The target was a protein from Gammaproteobacteria containing an antitoxin Xre/MbcA/ParS-like toxin-binding domain. The site was mostly helical, with a few loop residues, and the binder was an antibody Fv.

Target sequence: MKSEIDIEVAKKLFHKIASEWSLTAAEINALLGGTGDIDDRQLTEEDILKISTIAGIYGALQTLFVDESQWRGWVRKPNSDWNGLSALDVMISGKLEDIQKVRNYLSAWGEQHNL

Starting design: VH: EVQLLESGGGLVQPGGSLRLSCAASGFFLFPVAMTWVRQAPGKGLEWVSAISFEPSSIYYADSVKGRFTISRDNSKNTLYLQMNSLRAEDTAVYYCAKRQINGSGIWGQGTMVTVSS VL: QSVLTQPPSASGTPGQSVSISCSGTYSNSENSLINWYQQVPGTAPKLLIYANDERRSGVPDRFSGSKSATSAFLAIGGLQSEDDADYYCSTYDNSLKAELFGGGTKLTVL

Folding the sequences together gives this model.
Amino acid sequence: MKSEIDIEVAKKLFHKIASEWSLTAAEINALLGGTGDIDDRQLTEEDILKISTIAGIYGALQTLFVDESQWRGWVRKPNSDWNGLSALDVMISGKLEDIQKVRNYLSAWGEQHNL
Amino acid sequence: EVQLLESGGGLVQPGGSLRLSCAASGFFLFPVAMTWVRQAPGKGLEWVSAISFEPSSIYYADSVKGRFTISRDNSKNTLYLQMNSLRAEDTAVYYCAKRQINGSGIWGQGTMVTVSS
Amino acid sequence: QSVLTQPPSASGTPGQSVSISCSGTYSNSENSLINWYQQVPGTAPKLLIYANDERRSGVPDRFSGSKSATSAFLAIGGLQSEDDADYYCSTYDNSLKAELFGGGTKLTVL
């Protein structure tokens, strides 16, 4: 199945996620590998793929946790599987593969807990 | 503020079709797993179908495979259940629900489907 | 093939305690998480207990959940008239990719 979201859905969804994770402008730019306001720039195909992967992380957290405070806070919590780095620390390299690493981590966790 | 609202139920003859809708507000459907659950009058809850944010993750109960199709329109934030070749045993209240952990944390109010001659 | 079995009915008087069982065989039972739902007739199910023993926000303390290897229990202490409802257990079966519900228990509070 093709998972296609249009540019406007992608922007709205990313703004929702950024707000829930309390991302700063610097963190947003690091995630997407650019500068400036996401609303003011033309999103590339890679940008849409990054946002779709980030949305996948956001959705997985809502499956793995019931409480809003737990899924909102998870991305900043130090993680021993990443030597004390948080998921956000891993993702702010701006490389799609690092964002996918966090996504794959949550998929493995869900499989381990029959989710 | 988070709500699910089903619609599209009604009376239909055996062999007929209906399309159910589930409009979501307060959250985005795209990144979350959604499910349809039905309940025949006076009976228990029965899982019908699920769709995850990964497009290839669509699942059906054996009783509806080949007749029902789950889908969503992310731009309208709406989940659908297309029901074809309806049978009397499909008579039920149909709920949409949002998956949390291994269950369903948010439910709609339900829409009644009656399949009768 | 997973089946969750609940007693079809239970009863009690206000102030008493009741326990509703949920038992069954499923492919990943030690890692499975049991949910409990309350359904007042004519309304949608409401999730009371998730992850075996965690109460949803707003659910009174008199509701509690527990689980052993193959059985789960919903305990309701200090029964009140509003507890008169149907109760369902459920679990996610990863082999079927489906939430499986128990047959339901009708709780009558006299």

The structures and binding outcomes described here were all predictions, with no affinity measurements behind them. Numbering runs sequentially along each chain, without following an antibody scheme. Binder residues are marked heavy or light, and all others belong to the target.

In the starting model, heavy F28, F30 and P31 of CDR-H1 gathered around target L13 and its neighbors. CDR-H2 met target R103, while CDR-H3 hydrogen-bonded along the stretch from Q62 to V66. The light chain touched target V66, E111 and L115.

Trial 1 combined heavy F53Y + I101Y, in CDR-H2 and CDR-H3, and ranked higher than the start. Heavy F53 had rested against target G56 and R103, whereas tyrosine lay against G59, A60 and T63 and hydrogen-bonded to T63, something a phenylalanine side chain has no hydroxyl to do. Heavy Y101 kept the backbone hydrogen bond with target T63 and contacts with L64 and V66, but exchanged F65 for L115. This trial alone could not divide the credit, and both substitutions were carried forward.

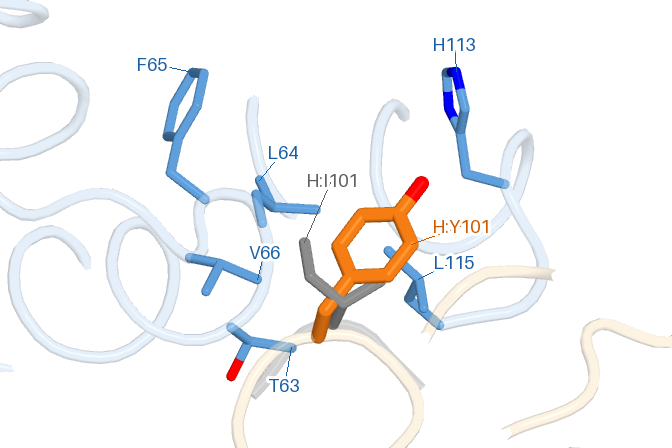
Heavy I101Y is shown with the old side chain in gray, the new one in orange, and target T63, L64, F65, V66, H113 and L115 in blue. Each close-up shows one of several predicted models, with close polar atoms joined by dashes; only those that persist from model to model count as bonds in the text.

In trial 2, heavy P31T in CDR-H1 brought a large predicted loss against the best design so far. Proline had fitted against target A55, Y58 and G59, while threonine only grazed A55 and G59. A branched, polar side chain probably suited this close approach to the helix poorly.

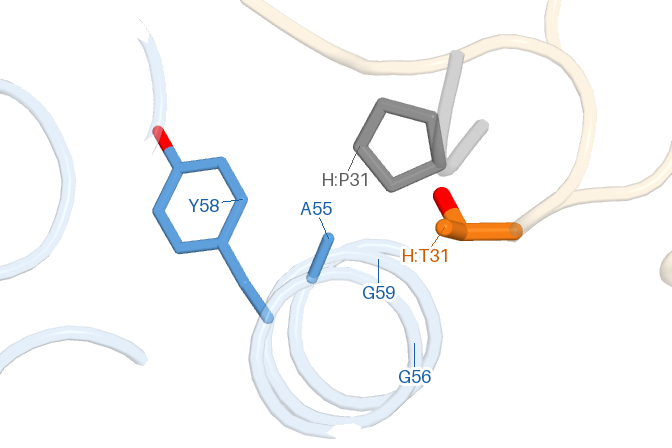
Heavy P31T is shown beside target A55, G56, Y58 and G59.

Heavy P31L, in trial 3, scored far below the best design so far. Leucine retained target A55 and Y58 but not G59. Heavy Q100 gained contact with V66, while heavy F28 lost K12 and heavy Y53 lost G59. Since a nonpolar replacement also did badly, bulk seemed a likelier problem than polarity, and proline stayed.

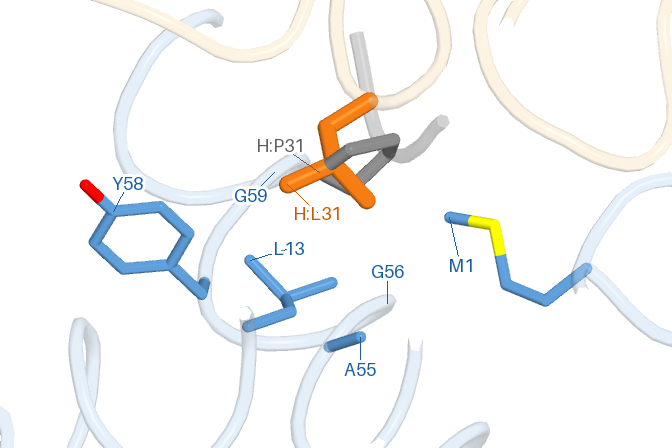
Heavy P31L is shown with target L13, A55, Y58 and G59.

Trial 4 made heavy P55F in CDR-H2 and produced a predicted gain. Proline had touched target E4, and phenylalanine instead met M1, whose flexible nonpolar side chain can pair well with an aromatic ring. Heavy F30 picked up target E4, and heavy E54 formed a hydrogen bond to S107. The benefit may have come from the ring, from freeing the loop of proline's constraint, or from both. The substitution was kept.

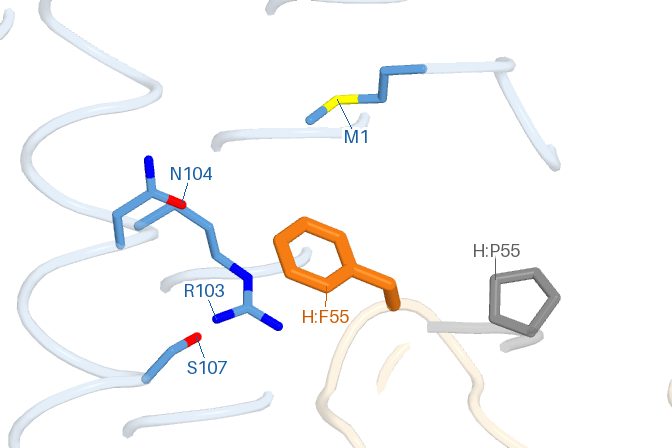
Heavy P55F is shown near target M1, R103, N104 and S107, with the old binder laid onto the new pose.

Trial 5, the reversion heavy Y101I, came out far behind in the prediction. Isoleucine preserved the backbone bond with target T63 and the V66 contact, but traded L64 and L115 for F65, and light N94 lost target N114. This isolated one half of trial 1 and showed that heavy Y101 mattered in this design, perhaps because its longer, flat side chain fitted better against the target's C-terminal end. Tyrosine remained.

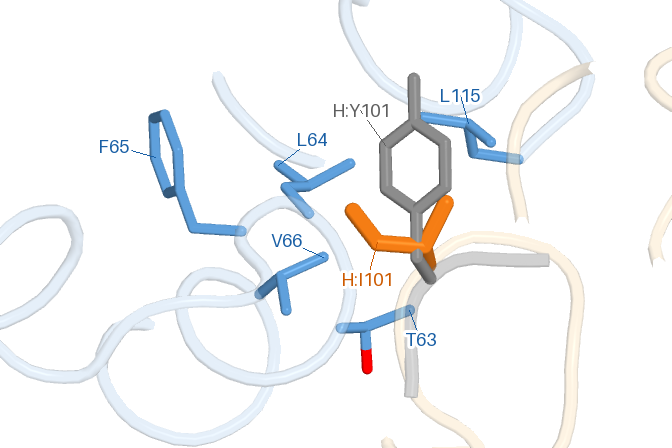
Heavy Y101I is shown among target T63, L64, F65, V66 and L115.

The framework substitution light Y50K, in trial 6, left the ranking essentially unchanged. Both side chains lay against target V66, and lysine added a hydrogen bond to its backbone. Lysine's hydrocarbon stem could plausibly stand in for the ring, while the cost of drawing its charge out of water may have offset the new bond. It was not adopted.

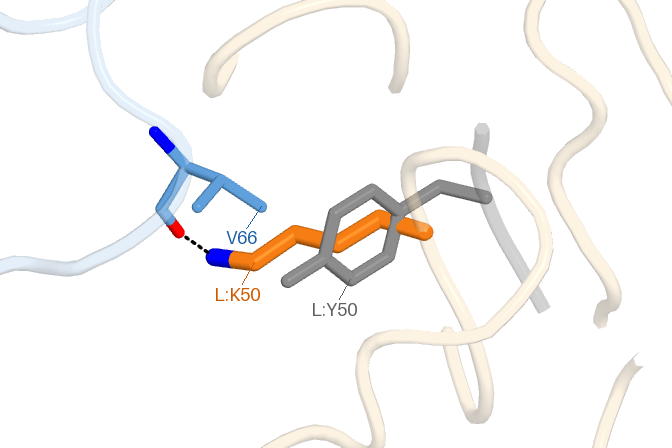
Light Y50K is shown next to target V66.

In trial 7, heavy Q100N in CDR-H3 was computed to be strongly unfavorable. Both amides hydrogen-bonded to the backbone of target V66, so the local contact did not explain the result. Farther away, heavy F30 lost target E4, heavy N74 lost I5, and heavy E54 lost its bond to S107. Holding the same bond with a shorter side chain may have shifted the whole binder.

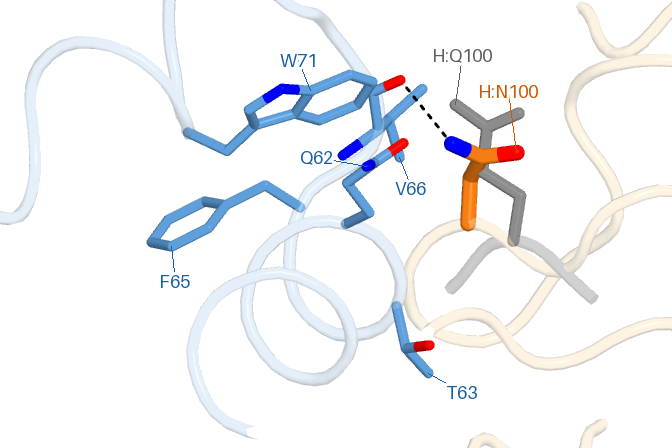
Heavy Q100N is shown with target Q62, T63, F65, V66 and W71.

Trial 8 introduced heavy A33W in CDR-H1 and ranked lower than the best design so far. Alanine had lightly brushed target T63, and tryptophan found no stable partner. The backbone bond from heavy Y101 moved from target T63 to Q62, and heavy E54 lost its bond to S107. The large ring apparently disturbed the fit without adding a contact of its own.

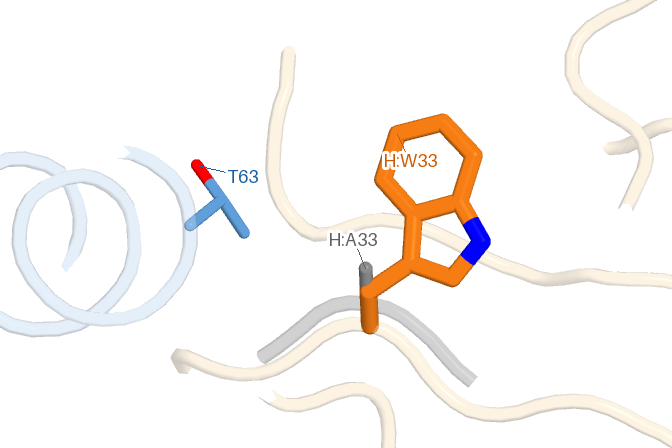
Heavy A33W is shown beside target T63.

Heavy F30R + K98F, spanning CDR-H1 and CDR-H3, gave a large predicted loss in trial 9. Heavy F30 had been nestled among target E4, I5, L13 and A55, while heavy K98 had only skimmed Q62. The variant could not be placed reliably on the target, so its contacts were unknown. Putting a charge into a largely nonpolar patch was a plausible cause, but neither substitution was tested alone, and both were discarded.

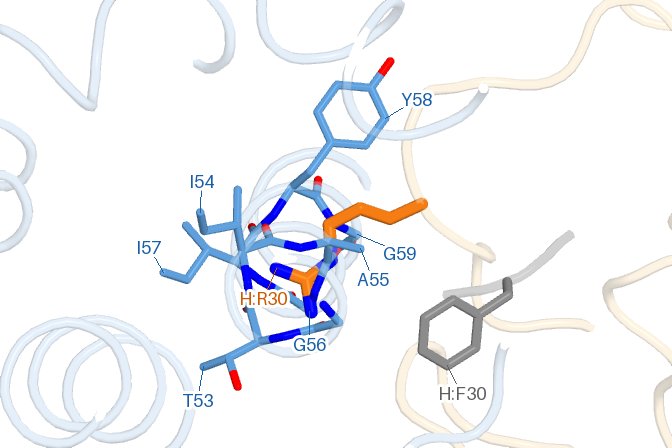
Heavy F30R is shown near target S52 through G59, with the variant laid onto the earlier design's pose.

Trial 10, heavy P31G, came out ahead in the prediction. Proline had pressed against target A55 and G59, whereas glycine made only glancing contact with G59, A60 and T63. Its neighbors did more: heavy F30 gained target S52, heavy V32 gained G59, and the backbone of heavy A33 hydrogen-bonded to T63. Heavy Y101 meanwhile lost L64 and V66, and heavy N74 lost I5. Together with the threonine and leucine results, this suggested that removing the side chain let the loop settle against a helix face rich in glycine and alanine. Glycine became part of the best design so far.

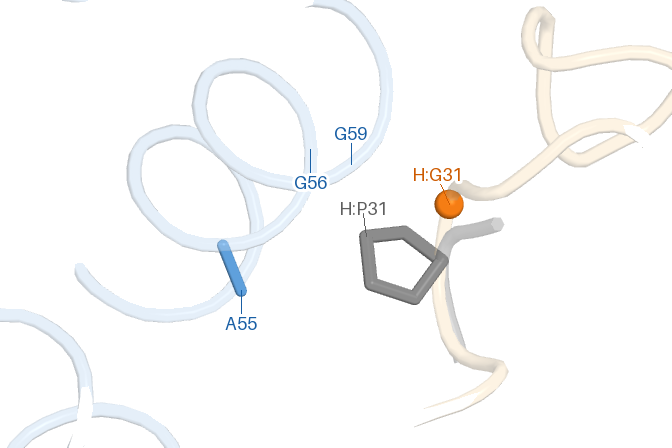
Heavy P31G is shown with target A55, G56 and G59.

In trial 11, heavy V32S in CDR-H1 scored far below that new design. Valine had covered target G59 and Q62, but serine held no lasting contact. Heavy A33 lost both its bond and its contact with target T63, and heavy F30 lost L13. Valine's nonpolar branches probably helped seat this whole stretch of loop in a way that a small polar residue could not.

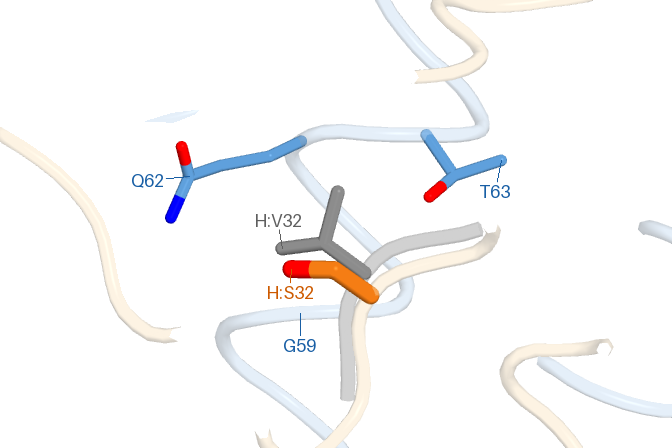
Heavy V32S is shown beside target G59, Q62 and T63.

Heavy F30Y, in trial 12, ranked about level with the best design so far. Tyrosine touched the same target residues as phenylalanine: I5, L13, S52 and A55. The shared ring seemed to do the work, with the hydroxyl tolerated but adding no clear benefit. Phenylalanine was retained.

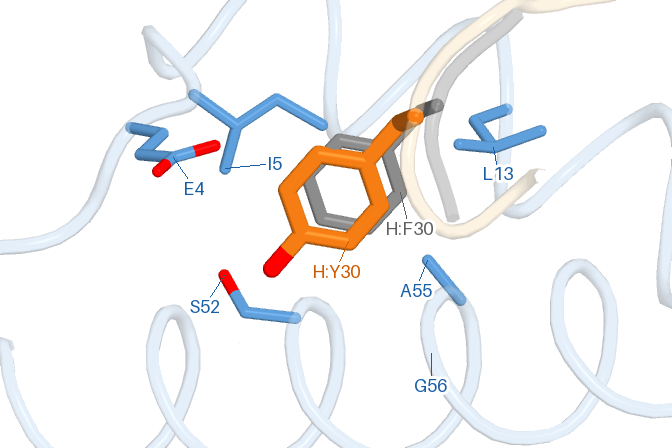
Heavy F30Y is shown among target I5, L13, S52 and A55.

Trial 13 repeated heavy A33W, now alongside heavy G31, and was computed to be unfavorable. Like alanine, tryptophan touched target T63 and bonded to it through the backbone. Heavy F30 exchanged target S52 for G56, and new hydrogen bonds joined heavy G31 to A60 and light N94 to N114. These contacts did not account for the loss, though two unfavorable results suggested a cost to housing so large a ring. Alanine stayed.

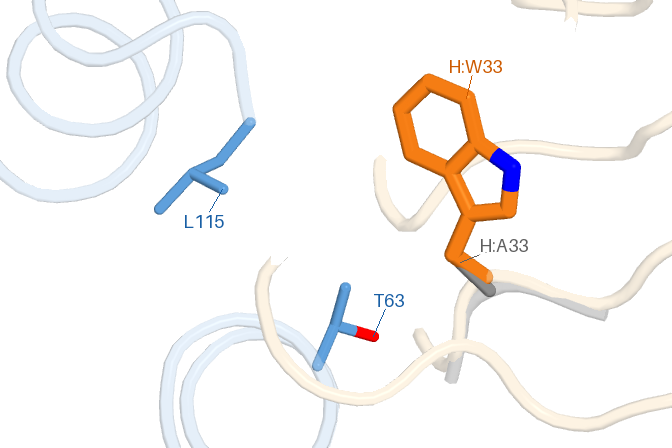
Heavy A33W is shown with target T63 and L115.

Trial 14 made heavy F30L and ranked far lower than the best design so far. Leucine still reached target I5 and L13 but no longer S52 or A55, and heavy Q100 lost its contact with V66. Given that tyrosine had been tolerated, hydrophobicity alone appeared insufficient. Spanning both sides of this patch probably took an aromatic ring.

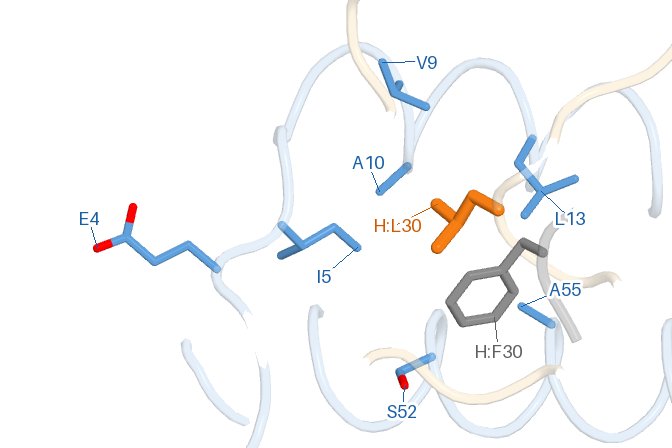
Heavy F30L is shown near target I5, V9, L13, S52 and A55.

In trial 15, heavy Y101I was tried on the design containing heavy G31 and gave a predicted loss. Tyrosine had bonded to the backbone of target T63 and leaned on L115. Isoleucine did both and also touched L64, F65 and V66, so reaching L115 could not by itself explain tyrosine's advantage. Heavy K98 lost its bond to the backbone of target Q62, heavy F30 lost S52, and light N94 lost N114, as in trial 5. Tyrosine, which was kept, may have supported the surrounding interface better.

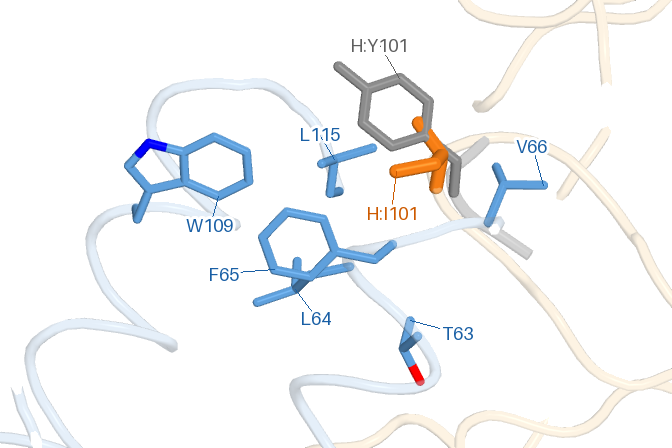
Heavy Y101I is shown with target T63, L64, F65, V66, W109 and L115.

Trial 16, heavy F28L in CDR-H1, made no clear difference to the prediction. Phenylalanine had lain across target K12, L13 and K16. Leucine gave up K12, added I17 and Y58, and hydrogen-bonded to Q62 through its backbone. This position seemed able to use either nonpolar shape, and the substitution was not carried forward.

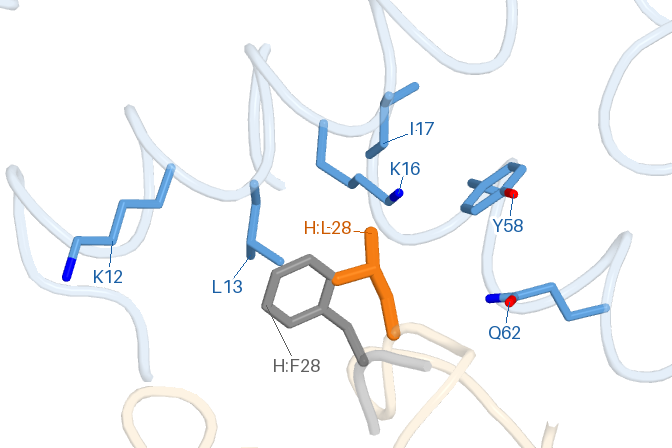
Heavy F28L is shown among target K12, L13, K16, I17, Y58 and Q62.

The best design overall was the one from trial 10, carrying heavy P31G + F53Y + P55F + I101Y. It ranked far higher than the start, and its interface was predicted with confidence.

Final design: VH: EVQLLESGGGLVQPGGSLRLSCAASGFFLFGVAMTWVRQAPGKGLEWVSAISYEFSSIYYADSVKGRFTISRDNSKNTLYLQMNSLRAEDTAVYYCAKRQYNGSGIWGQGTMVTVSS VL: QSVLTQPPSASGTPGQSVSISCSGTYSNSENSLINWYQQVPGTAPKLLIYANDERRSGVPDRFSGSKSATSAFLAIGGLQSEDDADYYCSTYDNSLKAELFGGGTKLTVL

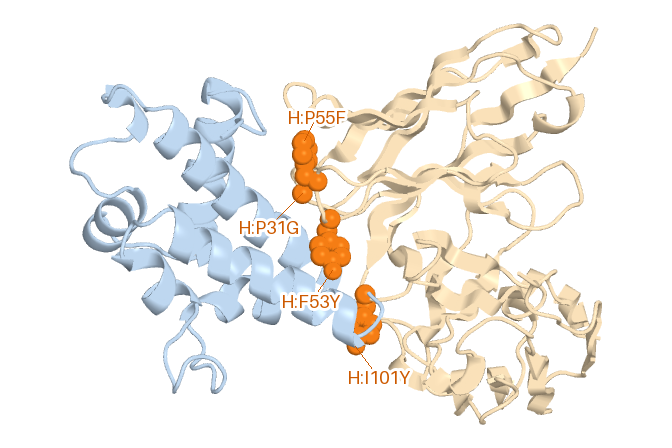
The final complex is shown with the target in pale blue, the binder in pale orange, and the side chains that differ from the start as orange spheres.

Against this target, the predictions favored a CDR-H1 fitted closely to the helix running through S52 to T63. That meant an aromatic ring at heavy 30 for target I5, L13, S52 and A55, glycine at heavy 31, nonpolar valine at heavy 32, and small alanine at heavy 33, with its backbone bonded to T63. In CDR-H3 they favored the reach of glutamine at heavy 100, beside target V66, and tyrosine at heavy 101, between T63 and L115.

In CDR-H2, phenylalanine was preferred to proline at heavy 55, although it held no steady target contact in the final model. Heavy Y53 lay against target A60, T63, L64 and L115, but its contribution was never isolated. Heavy 28 tolerated leucine, and light 50 tolerated lysine. The predictions argued against added bulk at heavy 31 or 33, serine at heavy 32, a shorter amide at heavy 100, and aliphatic replacements for the rings at heavy 30 and 101, even when a replacement touched more of the target.